The target is glycerol-3-phosphate dehydrogenase [NAD(P)+] (gpsA).

Target sequence: MMVTVIGAGSFGTAIAQVLSWNAEMVRLMARRSEVVENINRTRENSAYHPGVKLRDNIEATLMDGSVLEESEYVFMAVPSGNLRSIVRSMNSSLEDKKIVSCIKGIEHPGLKTMSSVIREETGSRTVFSISGPNFADELIRGMTSGITVGASTRYAREIAGLLKSPRIILDHSENVEGVEFCGILKNVYAVAMGILDGQITGENHRHSLLTLCFREMNLILNEMGYGELHDRFCGFGDFLLTSTTDKSRNRTLGLMLGKKMRLSEDSTITIESLRSIRAIRELTEGLELPVLEMVYQTMQEPENVNLYIREFQERISRPEF

Starting minibinder sequence: SEKEKIVEEFRKRMREAEKLLEEAAETGDREQAEELIEEAWEIAEEARDYAEELGDPELEQRAWEMEYQIAYTHFEIAEWFGDKEQARKSWRIFYRAWRQIRELRRELR

Folding the sequences together gives this model.
Amino acid sequence: MMVTVIGAGSFGTAIAQVLSWNAEMVRLMARRSEVVENINRTRENSAYHPGVKLRDNIEATLMDGSVLEESEYVFMAVPSGNLRSIVRSMNSSLEDKKIVSCIKGIEHPGLKTMSSVIREETGSRTVFSISGPNFADELIRGMTSGITVGASTRYAREIAGLLKSPRIILDHSENVEGVEFCGILKNVYAVAMGILDGQITGENHRHSLLTLCFREMNLILNEMGYGELHDRFCGFGDFLLTSTTDKSRNRTLGLMLGKKMRLSEDSTITIESLRSIRAIRELTEGLELPVLEMVYQTMQEPENVNLYIREFQERISRPEF
Amino acid sequence: SEKEKIVEEFRKRMREAEKLLEEAAETGDREQAEELIEEAWEIAEEARDYAEELGDPELEQRAWEMEYQIAYTHFEIAEWFGDKEQARKSWRIFYRAWRQIRELRRELR
Repeated sequence: MMVTVIGAGSFGTAIAQVLSWNAEMVRLMARRSEVVENINRTRENSAYHPGVKLRDNIEATLMDGSVLEESEYVFMAVPSGNLRSIVRSMNSSLEDKKIVSCIKGIEHPGLKTMSSVIREETGSRTVFSISGPNFADELIRGMTSGITVGASTRYAREIAGLLKSPRIILDHSENVEGVEFCGILKNVYAVAMGILDGQITGENHRHSLLTLCFREMNLILNEMGYGELHDRFCGFGDFLLTSTTDKSRNRTLGLMLGKKMRLSEDSTITIESLRSIRAIRELTEGLELPVLEMVYQTMQEPENVNLYIREFQERISRPEF
Repeated sequence: SEKEKIVEEFRKRMREAEKLLEEAAETGDREQAEELIEEAWEIAEEARDYAEELGDPELEQRAWEMEYQIAYTHFEIAEWFGDKEQARKSWRIFYRAWRQIRELRRELR
């Protein structure tokens, strides 16, 4: 089976390596020719994974829809903000493909999941998702990783066959968008944990706050009809990973906010976080979500983070009984 | 009436800007994308002027939402072509528009 991965960034390269153990050939599309040459000539993507040798059955190419003719499955690993334009540029080449989104983002202003964007642009009914606790540097090195496959059972088995490895642990949901929303929600709550870690010390407090964050995620998932996903790799597993490690860019953003450190206004992570937080708040209007509200207020007025944490603490300290 | 004509001009500008953004997102030509974005900005500014003339907070919010979308589209284009300086500029404009939308939504509630 021939597989294409669109997007040769950190995760796209990592997932291409995983797929290379089961696919006959993996084509990895990159936007820059120096990345293509680096991969094809030296078996490395040095910009993203220095010192990691890629398997010989990975062939890098530039972005070109004609390359897709031989591929049955296409994995999308581009930034969420670029997805619609990339799919449009390949339009008819994607219509008959089985498309798996690896992207953890939402499109504005329509508040659309990545799978929805792909379906709109291509008309395809075979659009799926994967998500889980998968730092790309660990995944590409063959460390144990859990992945949730969002697909109907037939296609989930095919995708599982492509991802098969002694080191890959899989679970499954037929709710493609639910798997995607888990990935979006965990990033918001990773920022929340960073903010709180920046001002609150002690392991009792940290783990109590992790519990409150996870409860809010579950309330949101339940409200949207995705409640069954809470204990999947894409749910609890990915939330725990991104909320508790220094490798999480979203937790690091939150930590800077909580410590009142200056943010780079041109940071891509800051823009993506603002998008996600606004989108989730709009989708959850009517729910009482004190953690989300604290994050939202802090992102709007970072200079007032002390006030918003204090208001949050007062709100959660009131007995509900 | 004269107010109805101004609202009609506002809506016309909004539709024109939306079409320009779609074209900018679809072209593979960096220079053409930049020209389309610049034209969209000119039209969006005209639309905002109409909304301000009317003093209609809902139309003002819609005008800021258009500027938000133009800035975000330009940021995506800049990121796609590796133009870090333009990406930074577009992000600042995006953030400003986002703040204005938030303030107007509070006033409308």

All structures and outcomes here are computed predictions, and none has been tested in the laboratory.

What happens when the starting binder, the first template, swaps Q to E at position 69?

Result: Predicted binding stays just as poor. The swap adds a negative charge to helix 3, but neither version has a dependable placement on the target. The template is unchanged.

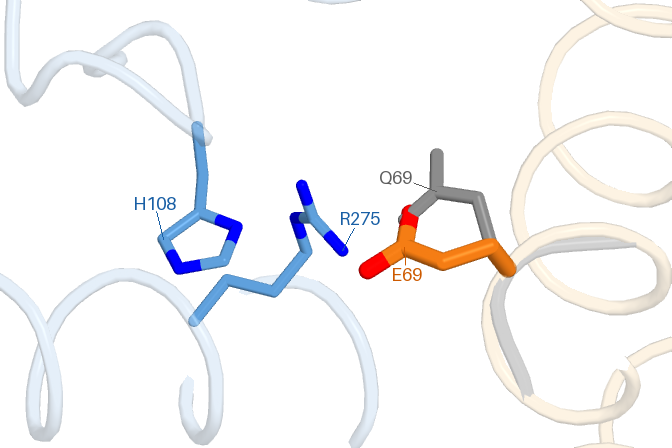
Q to E at position 69, with the old binder overlaid on the new pose: old side chain gray, new one orange, and target H108 and R275 blue. These views use one predicted model apiece and draw its polar contacts as dashes; only those that persist from model to model count as bonds in the text.

What about E to K at positions 58 and 79, E to R at 85, and R to E at 105?

Result: This variant is expected to bind no better. Reversing these charges on helices 3 and 4 leaves the binder without a defined site, and the swaps are dropped.

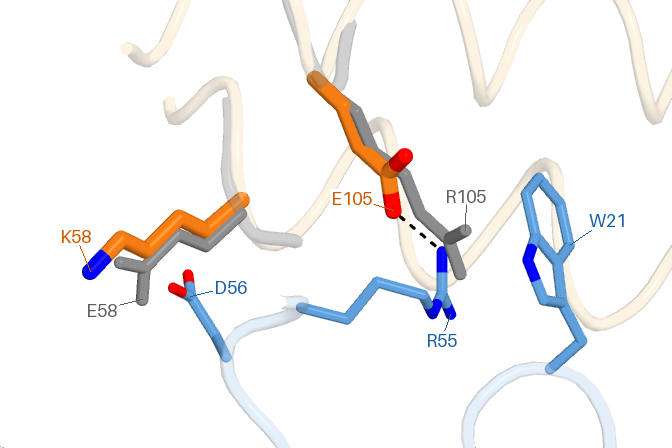
R to E at 105 and E to K at 58, overlaid, with target W21, R55 and D56.

How does the binder fare with Q to E at position 61 and R to Q at 105?

Result: Binding is predicted to remain equally poor. Both swaps make the binder more negative, yet no credible interface emerges, so the template stays.

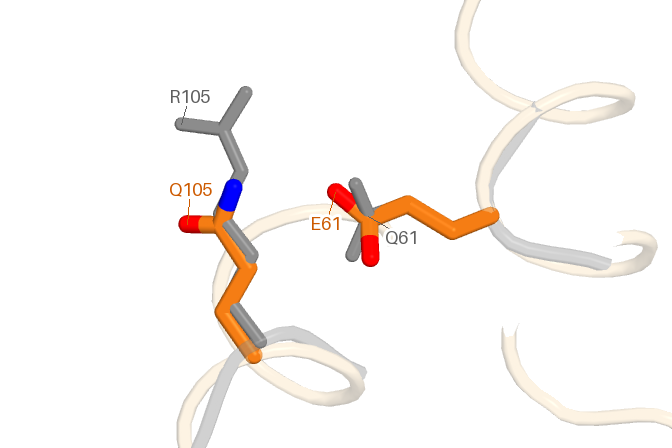
R to Q at 105 and Q to E at 61, overlaid, with no target residue close enough to draw.

Does R to K at position 88 make a difference?

Result: No change in binding is predicted. This conservative swap keeps a positive charge on helix 4, and the binder's placement remains uncertain. It is not kept.

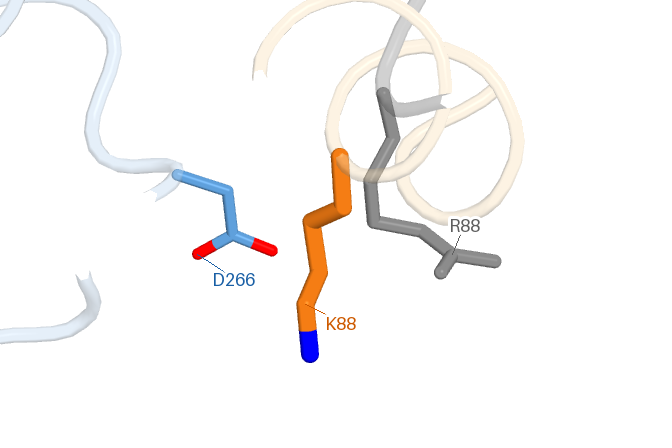
R to K at binder position 88, with target D266.

What follows from Q to R at position 61, F to L at 94, and R to E at 105?

Result: The variant is expected to be as poor a binder as the template. Moving charges and shrinking a hydrophobic side chain give no reliable contacts to interpret, and the starting sequence remains in use.

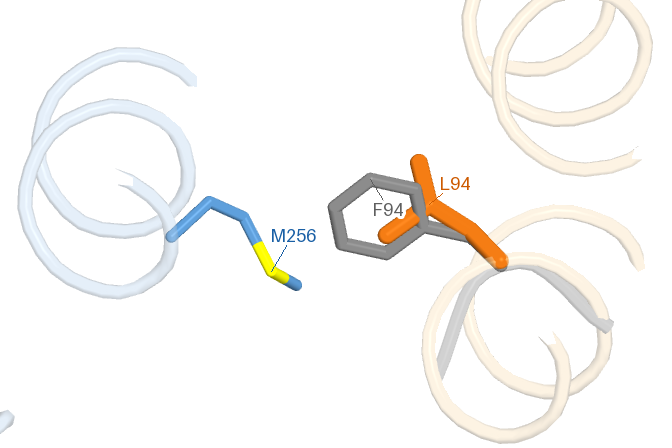
F to L at 94, overlaid, with target M256.

What if Q to E at position 69 is paired with W to E at 80?

Result: The pair is predicted to strengthen binding greatly and becomes the template. The binder now takes a defined position. On helix 3, E69 rests against target P109 and forms a salt bridge with target R275, while E80 pairs with target R31. Since E69 alone did nothing, the swap at 80 is needed for this gain, though removing the bulky ring may matter more than adding the acid.

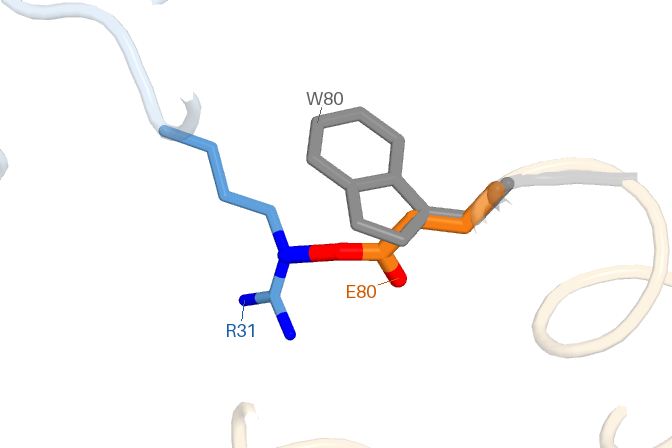
W to E at 80, overlaid, with target R31.

What is the effect of E to Y at position 65, E to R at 85, and E to K at 103?

Result: These swaps are predicted to destabilize the complex severely and are discarded. The binder loses its defined placement. In the template, E65 forms a salt bridge with target R278, whereas E85 and E103 have no lasting target contacts. Leaving R278 without an acidic partner is a plausible cause, though it is not isolated.

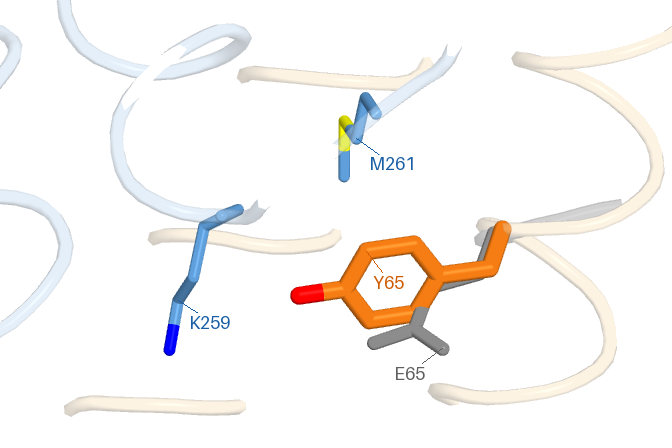
E to Y at 65, overlaid, with target K259 and M261.

How do E to K at position 58 and E back to W at 80 play out?

Result: The variant is expected to be a far weaker binder, so the template stands. Binder E58 had no steady partner, while E80 paired with target R31. Placement is uncertain again, as in every earlier design with W80, which makes the returning ring the likelier culprit.

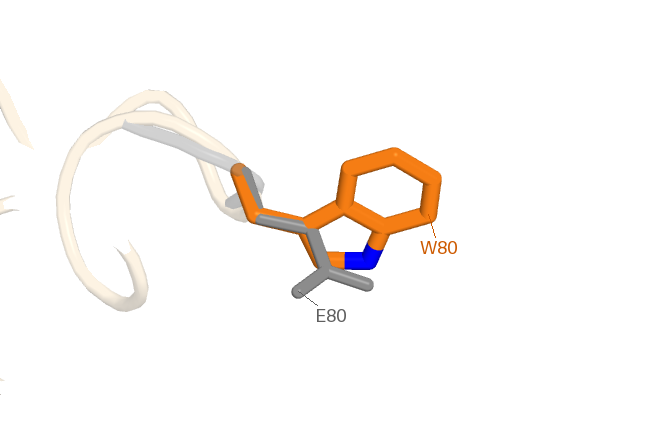
E to W at 80, overlaid, with no target residue within drawing range.

What comes of E to W at position 65, E to K at 79, and L to Y at 108?

Result: The combination is predicted to weaken binding sharply and is dropped. It removes binder E65's salt bridge to target R278 and binder E79's hydrogen bond to target T268; L108 had no regular contact. No trustworthy arrangement remains, perhaps again because R278 loses its acid.

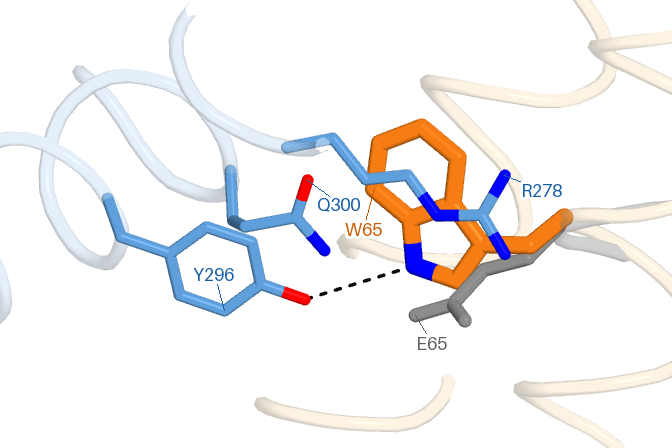
E to W at 65, overlaid, with target R278, Y296 and Q300.

And if E to W at position 65 comes with E to K at 58, E to R at 85, and R to Q at 109?

Result: A much weaker binder is expected, and the template is retained. The binder no longer settles on a site. Its E58 and E85 had no stable contacts, but E65 paired with target R278, and the terminal R109 paired with target E285 despite lying near target R281. Either lost salt bridge could contribute.

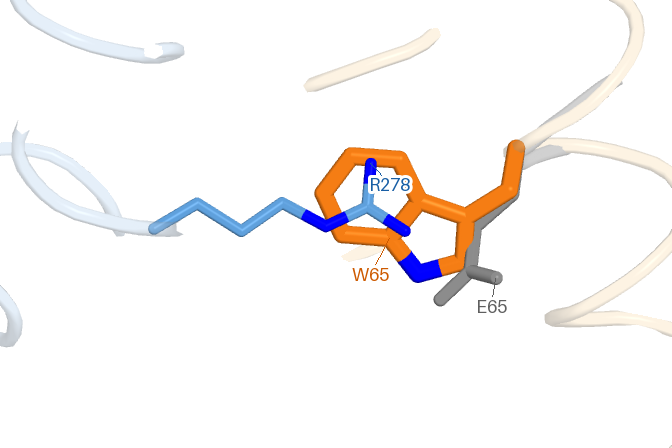
E to W at 65, overlaid, with target R278.

What happens with E to R at position 45, Q to R at 61, E to W at 65, and Y to E at 68?

Result: This set is predicted to stabilize the complex slightly and becomes the template. Binder Y68 lay against target R275 and R278; E68 now takes over the salt bridge to R278 from position 65. W65 lies against target P109, R278 and E282, and R61 gains a salt bridge to E282. Position 45, on helix 2, stays out of steady contact.

Elsewhere, binder W91 gains contacts with target D266 and S267, while binder R105 loses its bridge to target E282 and sits near the like-charged R281. The pattern suggests that a ring at 65 is acceptable when another acid serves R278.

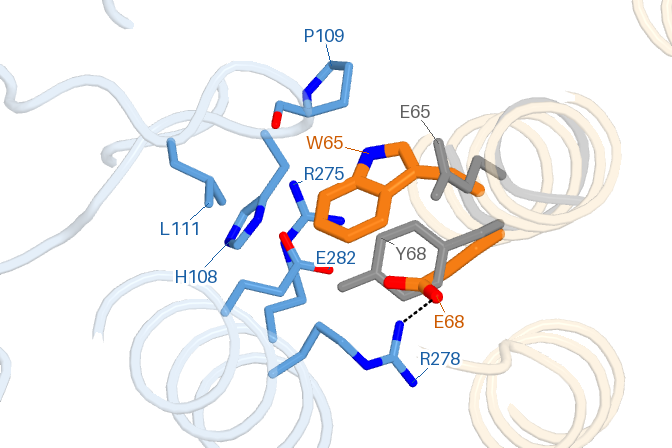
E to W at 65 and Y to E at 68, with target residues including P109, R275, R278 and E282.

Where do E to K at position 79, R to E at 105, and R to Q at 109 lead?

Result: They are predicted to strengthen binding, and all are carried forward. On helix 4, E105 replaces a positive charge near target R281 and makes a salt bridge to target R278 and a hydrogen bond to target Y296. Binder E79 only grazed target D266 and T268, whereas K79 hydrogen bonds to the D266 backbone. Q109 just brushes R281.

Other contacts shift too: binder R102 pairs with target E293 but approaches R281, and binder W91 loses its recent gains. Better charge matching at 105 is a reasonable explanation, but the credit cannot be divided.

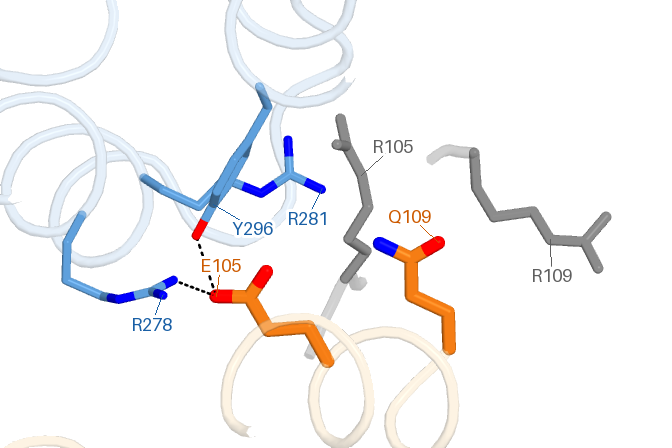
R to E at 105 and R to Q at 109, overlaid, with target R278, R281 and Y296.

What does E to A at position 80 do?

Result: Predicted binding is about the same, and the template keeps E80. In this comparison neither side chain holds a target contact, though binder E105 loses its hydrogen bond to target Y296. Tolerance of alanine suggests that the earlier bridge to target R31 is dispensable.

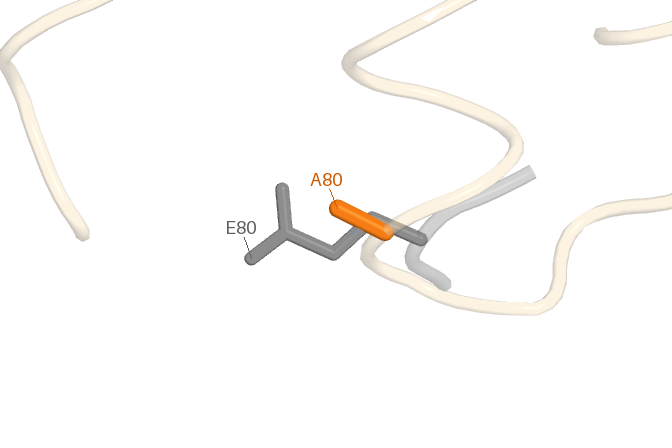
E to A at 80, with no target residue near enough to show.

How about E to K at position 103 alone?

Result: The complex is expected to be about as stable as before, and the swap is not adopted. K103 skims target Q300, where E103 had no firm contact. Binder R61 gains a salt bridge to target E285 and binder R99 bonds to Q300, but R102 and E105 lose polar contacts with the target. These changes may cancel.

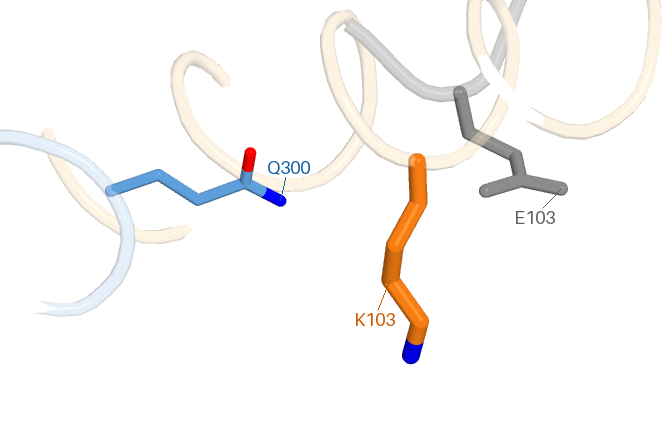
E to K at 103, with target Q300.

What do E to K at position 58 and E to R at 85 do together?

Result: The variant is expected to be a slightly stronger binder and becomes the template. Binder E58 sat near the negative target E285, which K58 lightly touches, so relief of repulsion may explain the gain. Position 85 has no consistent contact either way. Both swaps appeared in earlier losing variants, which points to their companions as the cause of those losses.

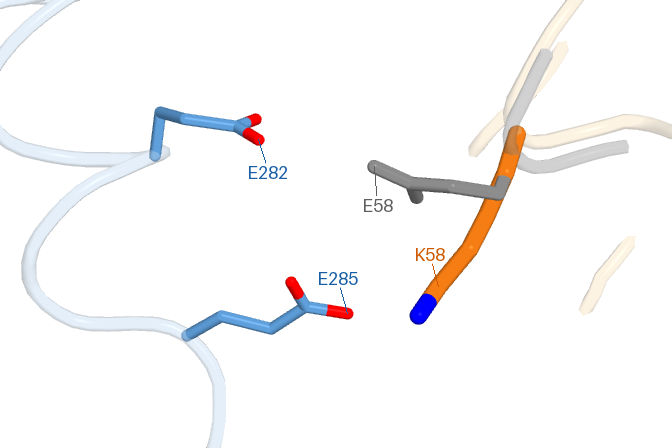
E to K at 58, with target E282 and E285.

What is the outcome of F to L at position 75, R to T at 99, and R to K at 102?

Result: These swaps are predicted to weaken binding greatly and are not kept. Binder F75 nestles against target D266, T268 and I271, while the smaller L75 hardly reaches I271. K102 keeps contact with target Y296 and Q300 but lacks R102's salt bridge to target E293. T99 engages Q300 more closely than R99 did.

Binder K79 and W91 also lose contacts with target D266 and S264, respectively. A looser fit along that loop and the missing bridge may both matter.

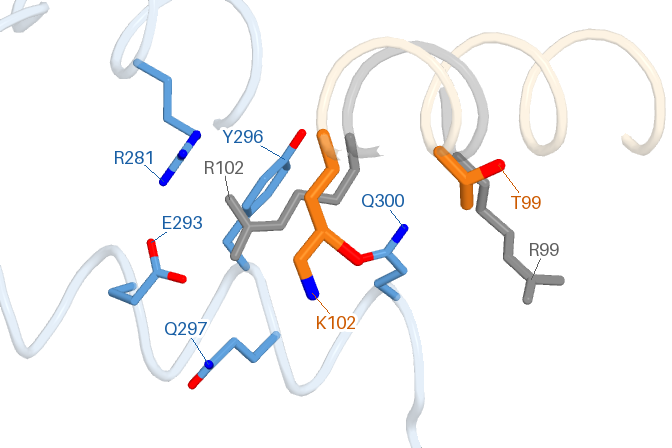
R to K at 102 and R to T at 99, with target R281, E293, Y296, Q297 and Q300.

How does the binder respond to E to Y at positions 68 and 80, with W to N at 91?

Result: The swaps are predicted to destabilize the complex greatly, and the template holds. They remove salt bridges to target R278 and R31, along with W91's broad contact with target L263, S264, E265, T270 and I271, which a small polar asparagine is unlikely to replace. The binder's placement becomes uncertain, and no single swap can be blamed.

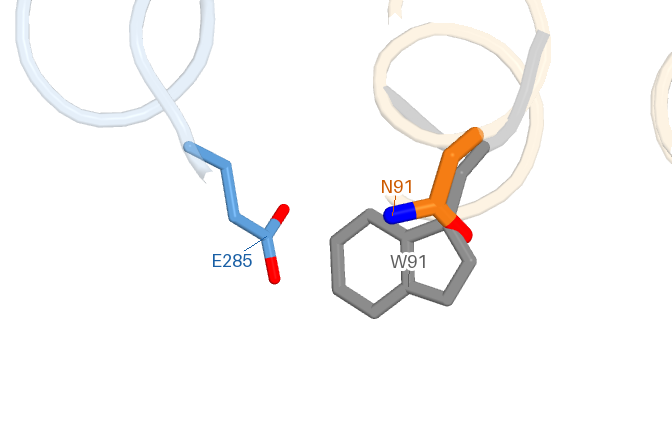
W to N at 91, overlaid, with target E285.

Which design is best overall? It is the last template: SEKEKIVEEFRKRMREAEKLLEEAAETGDREQAEELIEEAWEIAREARDYAEELGDPKLERRAWWMEEEIAYTHFEIAKEFGDKRQARKSWRIFYRAWRQIRELERELQ

It carries R45, K58, R61, W65, E68, E69, K79, E80, R85, E105 and Q109. It is expected to be a far stronger binder than the start, with moderate confidence in the modelled interface.

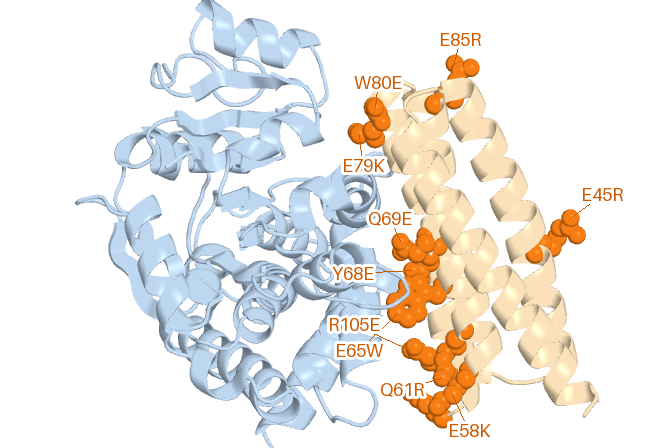
The final complex, with the target pale blue, the binder pale orange, and side chains that differ from the start as orange spheres.

What does this target want from a binder?

The predictions favor acids facing the target's arginine-rich helix: binder E69 at R275, E68 at R278, and E105 at R278 and R281. Nearby, binder W65 covers target P109 and L111, and a basic residue at 58 seems to suit target E285.

They also favor an interface with large aromatic side chains on helices 3 and 4. Binder Y72, F75, W91, F94, Y95 and W98 cover the target surface around L263, I271, L274 and M299, while binder R102 reaches target E293, Y296 and Q300. Their importance is inferred, since none was changed alone.

The predictions argue against a bulky ring at 80, an aromatic at 65 without another acid for target R278, and, more tentatively, a positive charge at 105 or smaller side chains at 75, 91 and 102.